Mutational analysis of a minibinder designed against UDP-glycosyltransferase 85A5-like

The target was UDP-glycosyltransferase 85A5-like from Mesangiospermae.

Target sequence: MASPRPHAVVIPFPAQGHVTPLLHLAKVLHSRGFHITYINTIYNHQRLLRSRGADSLNGSRDFHFEAIPDGLPPPENDDVTQNIPELCISTRENCLAPFRDLVMKISMSMDAPPISCFIADGVMSFTLEVAKEMGIPELLFWTTSACGLMGYLHFFELVERGCTPLKGTCSPLC

Starting minibinder sequence: LVGRGEYPGGVTARYYKDDDGNLVAVIMFDDDDDDDDDDDDEEIIERMYEAAFQVILDYLNMVNPDLVLYILQ

Folding the sequences together gives this model.
Amino acid sequence: MASPRPHAVVIPFPAQGHVTPLLHLAKVLHSRGFHITYINTIYNHQRLLRSRGADSLNGSRDFHFEAIPDGLPPPENDDVTQNIPELCISTRENCLAPFRDLVMKISMSMDAPPISCFIADGVMSFTLEVAKEMGIPELLFWTTSACGLMGYLHFFELVERGCTPLKGTCSPLC
Amino acid sequence: LVGRGEYPGGVTARYYKDDDGNLVAVIMFDDDDDDDDDDDDEEIIERMYEAAFQVILDYLNMVNPDLVLYILQ
């Protein structure tokens, strides 16, 4: 009778000003019938709990909160704003494998519909590699100016050629 | 860049293809909103996210039309 429920995997760049807009978008999609998996970093998941309450991120049957490590050492203070350039580098270098593992785990779950799309912050371009591997359509969500977008589009071009995101070297075709 | 869409609320979409022919959409908000009083204007923000939702529907219709049929019920 009906098509399967859409399932969006939503992953923000884990910094102030990026996490909240994508969470808001995820809630809009959920209100329109999407099953949602919202992926934050462990550090920013805990910060969000502090600001919104201990039970605010428990989720529901069709809205799940997940977390992956960001690759940075734990801050001494649990409310410290992370250094943005370091975070950008660390997510690029360290989040691909945990993201891939989590997405594969989710895709094998009997509790959720098949993943229909990724919605990622444009900074989290390593997600495009997993989308390509799994044949999942991806949208990028961009909150910065067009100049910033142009810089990240050049980065995406490198990813499409297979030159990143592995530590160090590209494939021979690069 | 293989396409572009204009949406209400200062939202645009840009479409790109990779080497395998897969279509990727970029949802952009116009950050030239220079109204200093807008931090608490939730109505404007809601229209922006409604437009972003429409970008997602249009994209999914291009790449997986059966999915959009479910959403439109």
């Amino acid at each position: 009778m009906a098509s399967p429920r859409p399932h969006a995997v939503v992953i923000p760049f884990p910094a102030q000003g990026h996490v909240t807009p994508l969470l808001h978008l995820a809630k809009v999609l959920h209100s329109r019938g999407f099953h949602i998996t919202y992926i934050n970093t462990i550090y920013n998941h805990q910060r969000l709990l502090r600001s919104r309450g201990a039970d605010s991120l428990n989720g529901s049957r069709d809205f799940h909160f997940e977390a992956i490590p960001d690759g940075l050492p734990p801050p001494e203070n649990d409310d410290v704003t992370q250094n943005i350039p370091e975070l950008c580098i660390s997510t690029r270098e360290n989040c691909l494998a945990p993201f891939r593992d989590l997405v594969m785990k989710i895709s094998m779950s009997m509790d959720a519909p098949p993943i229909s799309c990724f919605i990622a912050d444009g900074v989290m371009s390593f997600t495009l590699e997993v989308a390509k591997e799994m044949g999942i359509p991806e949208l990028l969500f961009w909150t910065t100016s067009a100049c910033g977008l142009m810089g990240y589009l050049h980065f995406f071009e490198l990813v499409e050629r297979g030159c990143t995101p592995l530590k160090g070297t590209c494939s021979p075709l690069c | 860049l293989v396409g572009r869409g204009e949406y209400p609320g200062g939202v645009t979409a840009r479409y790109y293809k990779d080497d395998d022919g897969n279509l990727v959409a970029v949802i952009m908000f116009d950050d030239d909103d220079d109204d200093d009083d807008d931090d608490d204007d939730e109505e404007i923000i809601e229209r922006m996210y409604e437009a972003a939702f429409q970008v997602i529907l249009d994209y999914l219709n291009m790449v997986n039309p059966d999915l959009v049929l479910y959403i439109l019920q």

All structures and effects described here were predicted rather than measured, and real binding may differ.

The Asp31 to Thr variant had about the same predicted affinity as its parent, the starting design. In this binder loop, aspartate only grazed target Thr144, and threonine lay just as loosely against Thr144 and Ser145. The negative charge therefore seemed to contribute little, and the parent was retained.

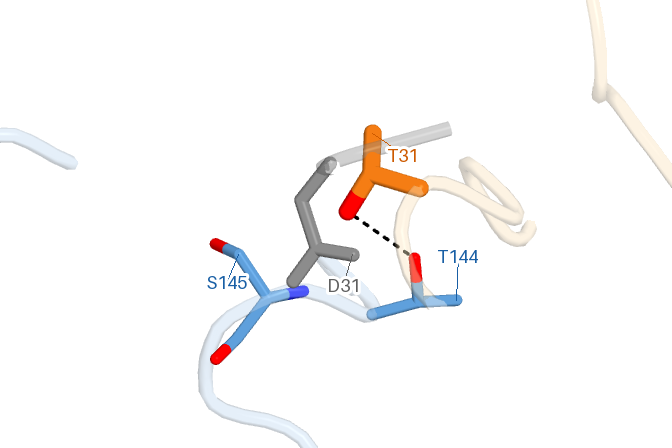
Binder Asp31 to Thr beside target Thr144 and Ser145, with the old side chain gray, the new one orange and target residues blue. These views use one predicted model apiece and draw its polar contacts as dashes; the description keeps to bonds found in a majority of the models.

Val2 to Ser was predicted to be strongly stabilizing for binding. The valine, in the binder's N-terminal loop, had no persistent target contact, whereas serine lightly touched target Leu166 and Lys167. The binder also shifted: its Leu1 packed against target Leu166, its Tyr15 formed a backbone hydrogen bond with that residue, and its Tyr16 met target Thr164. The gain plausibly arose from this wider engagement of the target's C-terminal loop, which a small polar residue may have permitted. This variant became the parent.

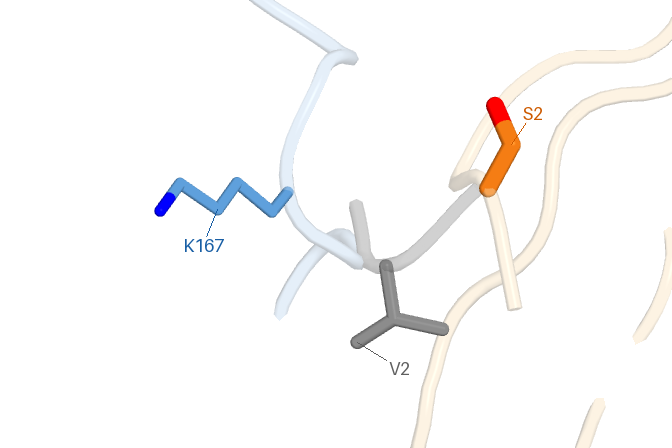
Binder Val2 to Ser near target Lys167, with the old binder superposed on the new pose.

Versus the parent, the variant combining Asp20 to Asn and Ile56 to Leu was predicted to be a much weaker binder. In a binder loop, asparagine packed against target Lys132 and hydrogen-bonded to its backbone, where aspartate had made only slight contact. In the binder's first helix, leucine kept target Leu29, Ile119 and Leu139 but exchanged Leu25 for Phe34. Isoleucine's branching may fit this hydrophobic patch better, although neither mutation was tested alone. Both were discarded.

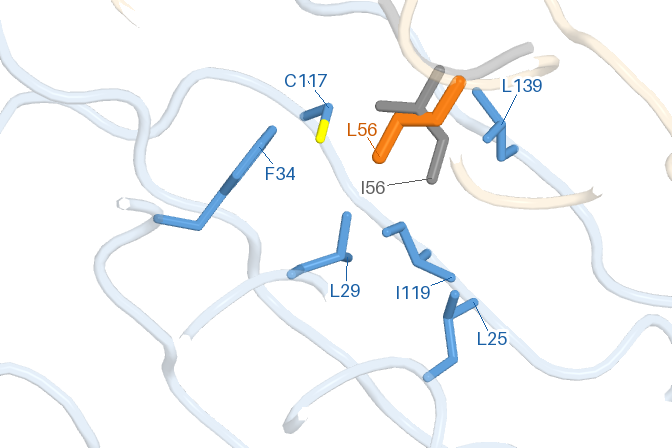
Binder Ile56 to Leu among target Leu25, Leu29, Phe34, Cys117, Ile119 and Leu139.

As for Arg4 to Glu, the design was expected to bind about as well as before. Either residue, on the binder's first strand, brushed target Gly168 and Thr169, and glutamate also grazed Cys170. Binder Arg14 and Tyr15 gained packing against target Cys170 and Leu166, respectively. Tolerance of a charge reversal suggested that position 4 had no important electrostatic role, and the parent was kept.

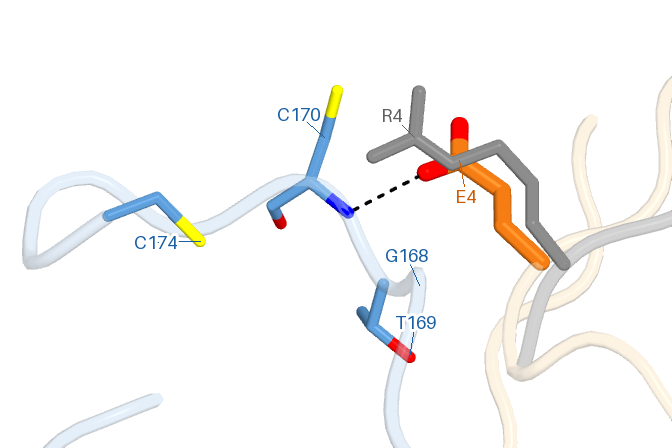
Binder Arg4 to Glu near target Gly168, Thr169, Cys170 and Cys174.

With Asn22 to Arg and Ala52 to Val, the modelled grip on the target neither tightened nor loosened. On the binder's third strand, arginine just reached target Lys132 and Gly135, where asparagine had no lasting contact. In the first helix, the larger valine turned a marginal contact with target Leu25 into packing against Leu25 and Phe141. However, packing was lost between binder Tyr49 and target Pro21, and between binder Ile56 and target Ile119, perhaps offsetting the gains. Neither mutation was carried forward.

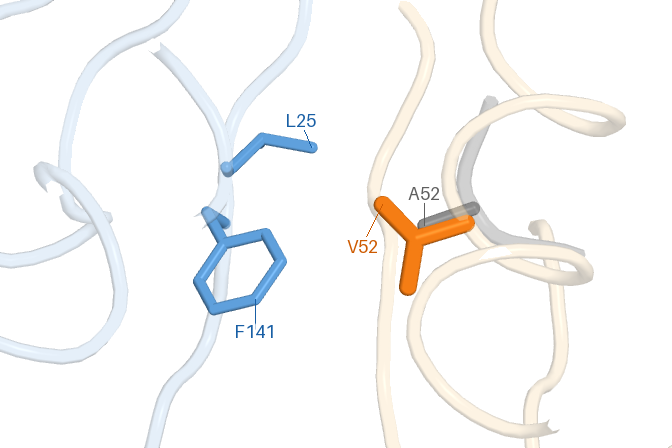
Binder Ala52 to Val beside target Leu25 and Phe141.

The predicted outcome of Asp31 to Pro for engagement of the target was essentially no change. The loop aspartate had only skimmed target Ser145, and proline made no stable contact. Even a residue that restricts the backbone was thus accommodated, consistent with a peripheral position. The parent was retained.

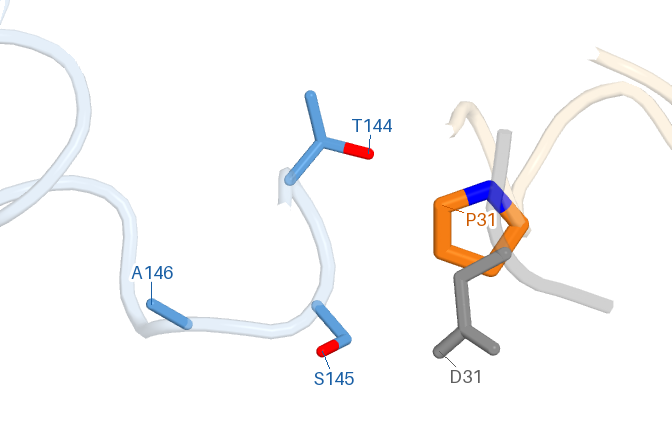
Binder Asp31 to Pro near target Thr144, Ser145 and Ala146.

The variant carrying Arg4 to Leu and Tyr49 to Ser showed a loss of predicted affinity. Tyr49, in the binder's first helix, had packed against target Pro21, His24 and Leu25 and hydrogen-bonded to the Pro21 backbone. The much shorter serine scarcely reached this target helix, although binder Ile45 and Ala52 gained contacts with it. Position 4 stayed marginal, with leucine grazing target Thr169, so removal of the tyrosine was the likelier cause. Both mutations were dropped.

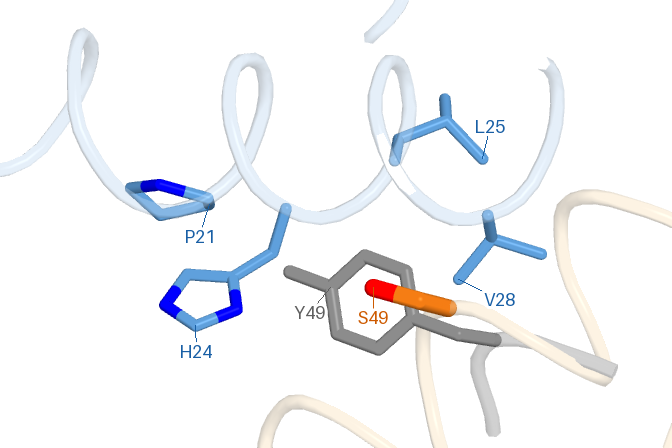
Binder Tyr49 to Ser facing target Pro21, His24, Leu25 and Val28.

Phe29 to Ala together with Tyr59 to Arg was computed to be stabilizing for binding. On the binder's third strand, alanine preserved the packing against target Phe141 and added backbone hydrogen bonds with Trp142 and Thr144. Nearby, binder Asp30 hydrogen-bonded to target Thr144 and binder Asp31 met target Thr143, while binder Val26 lost target Trp142. In the first helix, Arg59 kept target Leu139 but gave up the tyrosine's contacts with Pro137 and Glu138. Removing the bulky ring at position 29 may have let the strands pair further, though the two effects were not separated. This variant became the parent.

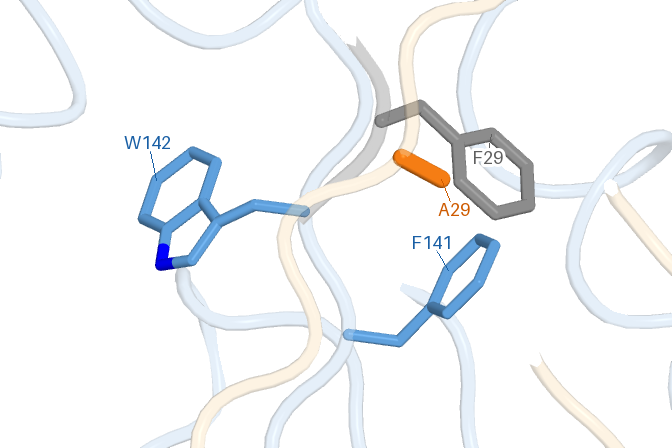
Binder Phe29 to Ala beside target Phe141 and Trp142.

Versus this parent, the Tyr70 to Val variant was modelled as a far weaker binder. The tyrosine, in the binder's second helix, had lain across target Ser3, Pro4, Arg5, Pro6 and Gly33. With valine the binder docked differently, leaving position 70 in faint contact with target Trp142. Aromatic rings pack well against proline, and this one probably helped fix the binder's orientation. The mutation was discarded.

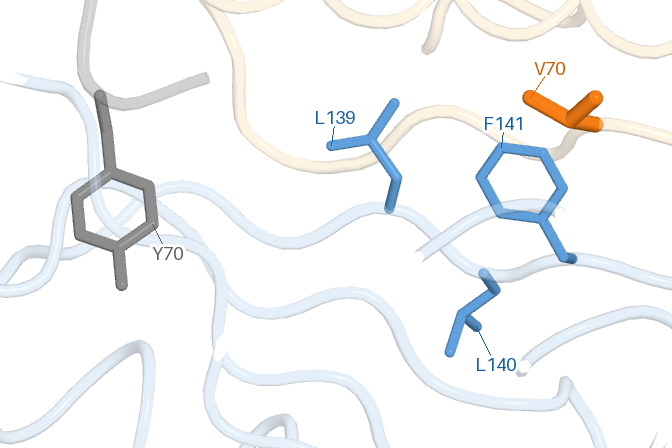
Binder Tyr70 to Val with target Leu139, Leu140 and Phe141, with the old binder superposed on the new pose.

As for Leu67 to Ala, the design was predicted to end up binding much worse. Leucine, also in the second helix, had contacted target Pro4 and Pro6, whereas alanine reached only Pro6. Binder Asp66 lost target Pro4, and binder Leu60 traded target Cys117 for Pro6. A new hydrogen bond from binder Tyr70 to target Arg5 apparently could not make up for the missing hydrophobic bulk. Leu67 was kept.

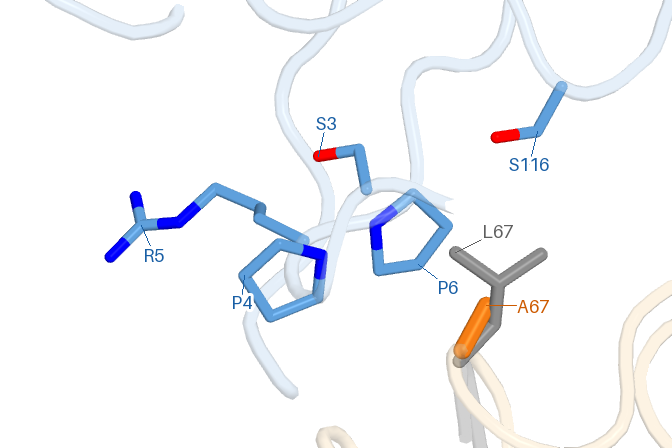
Binder Leu67 to Ala near target Ser3, Pro4, Arg5, Pro6 and Ser116.

With Val24 to Ile and Met28 to Ile, the predicted grip on the target tightened. Both positions lay on the binder's third strand. Ile24 contacted target Leu128 and Leu140, as valine had, while Ile28 replaced methionine's packing against target Trp142 with light contact to Trp142 and Thr144. Binder Tyr16 gained target Cys163, and binder Asp30 and Asp31 engaged target Thr144 further. Fuller packing at position 24 or isoleucine's preference for strands at position 28 could have been responsible. Both mutations entered the parent.

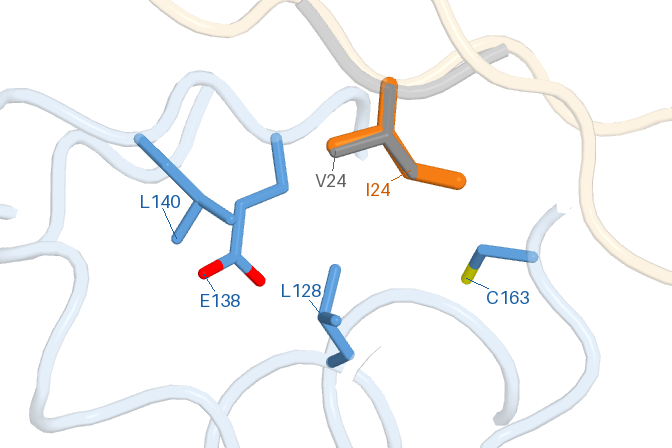
Binder Val24 to Ile among target Leu128, Glu138, Leu140 and Cys163.

The computed outcome of Ile27 to Lys with Asp31 to Tyr was a large loss of engagement. In the parent, Ile27 on the third strand packed against target Leu139 and Phe141 and shared backbone hydrogen bonds with Leu140 and Trp142, while binder Asp31 contacted target Thr143 through Ser145. The variant could not be placed reliably, so its contacts were unknown. Because position 31 had tolerated other residues, a charge within the hydrophobic strand interface was the more plausible cause. Neither mutation was kept.

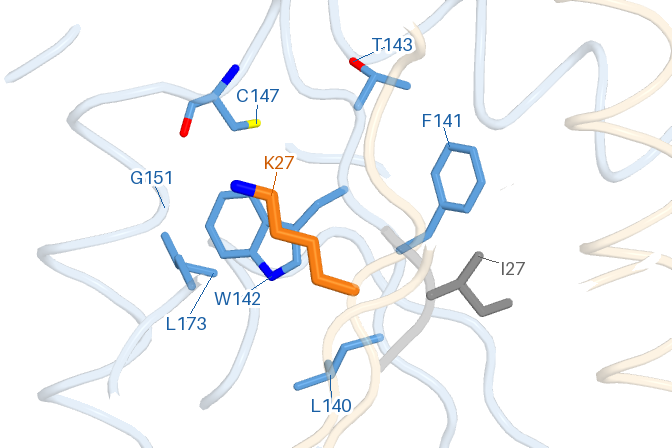
Binder Ile27 to Lys, superposed on the parent's pose, with target Leu140, Phe141, Trp142, Thr143, Cys147, Gly151 and Leu173.

The variant with Lys17 to Arg and Asp66 to Ala roughly matched the parent in predicted affinity. On the binder's second strand, arginine reproduced lysine's backbone hydrogen bonding with target Thr164 and its packing against Leu166, as suits another long, basic side chain. In the second helix, alanine touched target Pro4 as aspartate had, suggesting that the carboxylate was dispensable. The parent was unchanged.

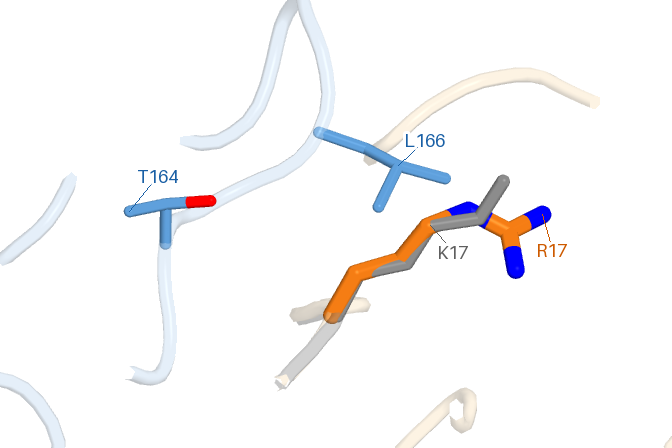
Binder Lys17 to Arg beside target Thr164 and Leu166.

Tyr15 to Phe together with Tyr16 to Phe was predicted to be strongly destabilizing for binding. On the binder's second strand, Phe15 kept the backbone pairing and packing with target Leu166. Binder Phe16 retained target Leu158, Cys163, Thr164 and Pro165 and added Phe155. The contacts did not explain why removing the hydroxyl groups was so costly, and both tyrosines were retained.

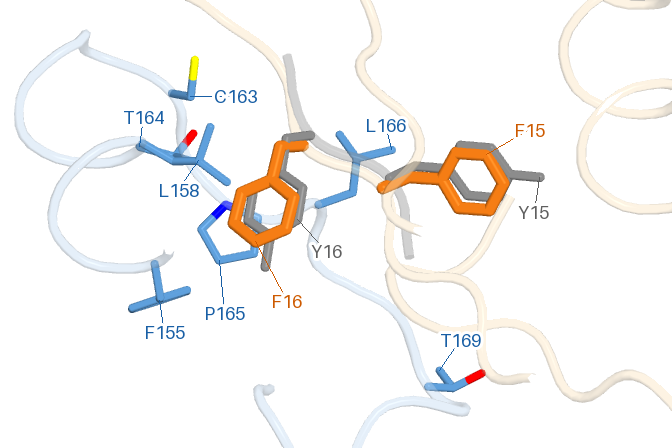
Binder Tyr15 to Phe and Tyr16 to Phe with target Phe155, Leu158, Cys163, Thr164, Pro165, Leu166 and Thr169.

Versus the parent, the variant with Lys17 to Ile and Ile27 to Leu was expected to be much the weaker binder. Position 17 lost target Thr164 and Leu166, and position 27 kept target Phe141 but lost Leu139 and the backbone bonds to Leu140 and Trp142. The binder shifted, its Leu23 pairing with target Glu138 while its Leu1 and Tyr15 released target Leu166. Either change in side-chain shape might have disturbed the alignment of the strands. Both were discarded.

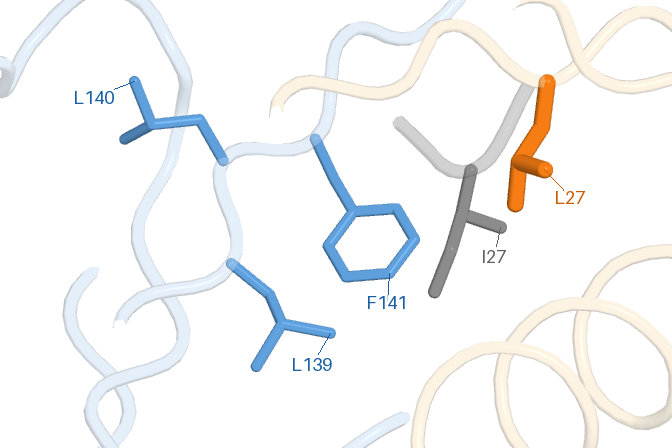
Binder Ile27 to Leu beside target Leu139, Leu140 and Phe141.

As for Asn22 to Arg alone, modelled binding was about as good as before. Asparagine, on the third strand, had only brushed target Lys132. Arginine packed against target Lys132 and Gly135 and hydrogen-bonded to the backbones of Ala131 and Ile136. The cost of ordering a flexible, positive side chain beside a lysine may have cancelled these additions. The mutation was not adopted.

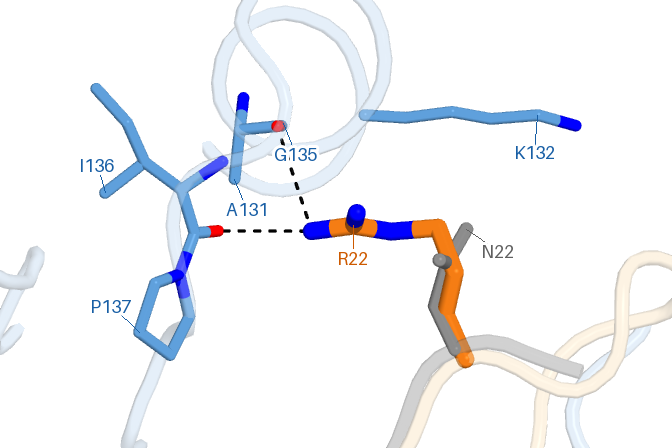
Binder Asn22 to Arg near target Ala131, Lys132, Gly135, Ile136 and Pro137.

With Arg14 to His and Phe53 to Val, the predicted grip was neither appreciably tighter nor looser. Histidine, on the second strand, lost arginine's contact with target Thr169. In the first helix, valine maintained phenylalanine's packing against target Leu29 and Arg32 and added Val28, while binder Ile71 also reached target Arg32. A smaller hydrophobic residue thus appeared sufficient at position 53. The parent was kept.

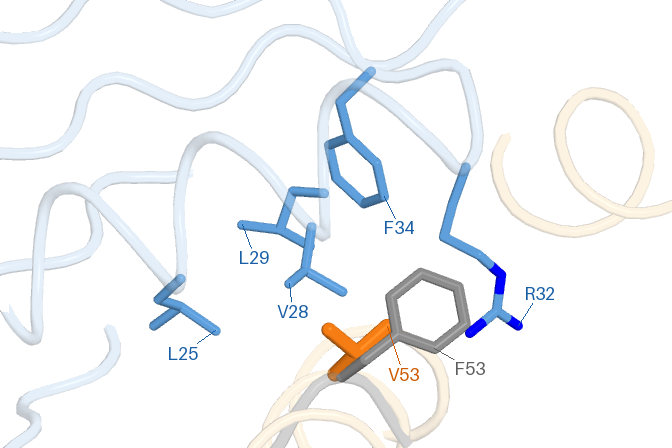
Binder Phe53 to Val facing target Leu25, Val28, Leu29, Arg32 and Phe34.

The expected outcome of Lys17 to Arg with Asp31 to Pro was little or no change in engagement. Arginine again preserved the contacts with target Thr164 and Leu166. Proline gave up the loop aspartate's packing against target Thr143 and its hydrogen bonds to Thr144 and Ser145. These polar contacts seemed to add little, possibly because water can satisfy the same groups. Neither mutation was carried forward.

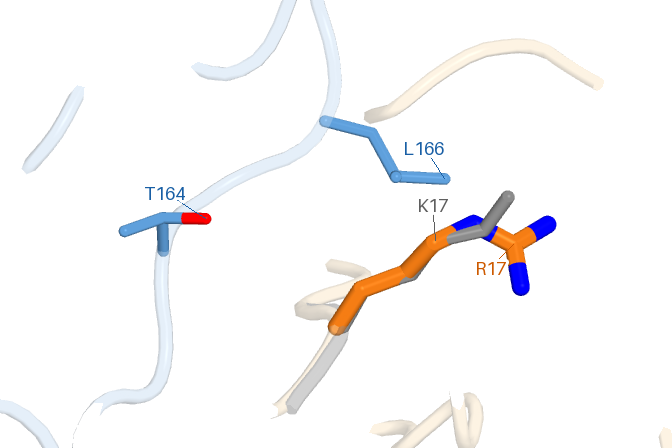
Binder Lys17 to Arg with target Thr164 and Leu166.

The best design overall carried Val2 to Ser, Val24 to Ile, Met28 to Ile, Phe29 to Ala and Tyr59 to Arg. It was predicted to bind far better than the starting design, and its interface was modelled with confidence.

Final minibinder sequence: LSGRGEYPGGVTARYYKDDDGNLIAVIIADDDDDDDDDDDDEEIIERMYEAAFQVILDRLNMVNPDLVLYILQ

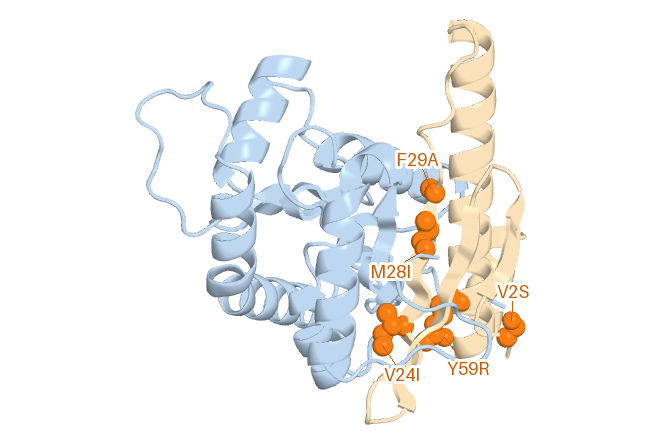
The final complex, with the target pale blue, the binder pale orange and side chains that differ from the starting design as orange spheres.

Taken together, the predictions favored a binder whose third strand paired through its backbone with target Glu138 to Thr144. Along this strand they favored Ile27 against target Leu139 and Phe141, Ile24 against target Leu128 and Leu140, and a small alanine at position 29. The benefit of Ile24 was seen only together with Ile28, and that of Ala29 only with Arg59. The target loop from Gly162 to Thr169 offered further backbone pairing, best engaged with serine at binder position 2, tyrosines at 15 and 16, and lysine or arginine at 17.

On the binder's helices, the predictions favored substantial hydrophobic or aromatic side chains: Tyr49 against target Pro21, His24 and Leu25, Ile56 in the patch around target Leu29 and Ile119, and Leu67 and Tyr70 over target Pro4 and Pro6. They disfavored shortening binder residue 67 or 70. On the evidence of paired mutations, they also disfavored serine at 49, leucine at 56, lysine or leucine at 27, isoleucine at 17, and phenylalanine at both 15 and 16, so even conservative exchanges carried risk. Binder positions 4, 14, 22, 31, 52, 53 and 66 each accepted a substitution with little predicted effect, and added contacts at the edge of the interface did not by themselves raise predicted affinity.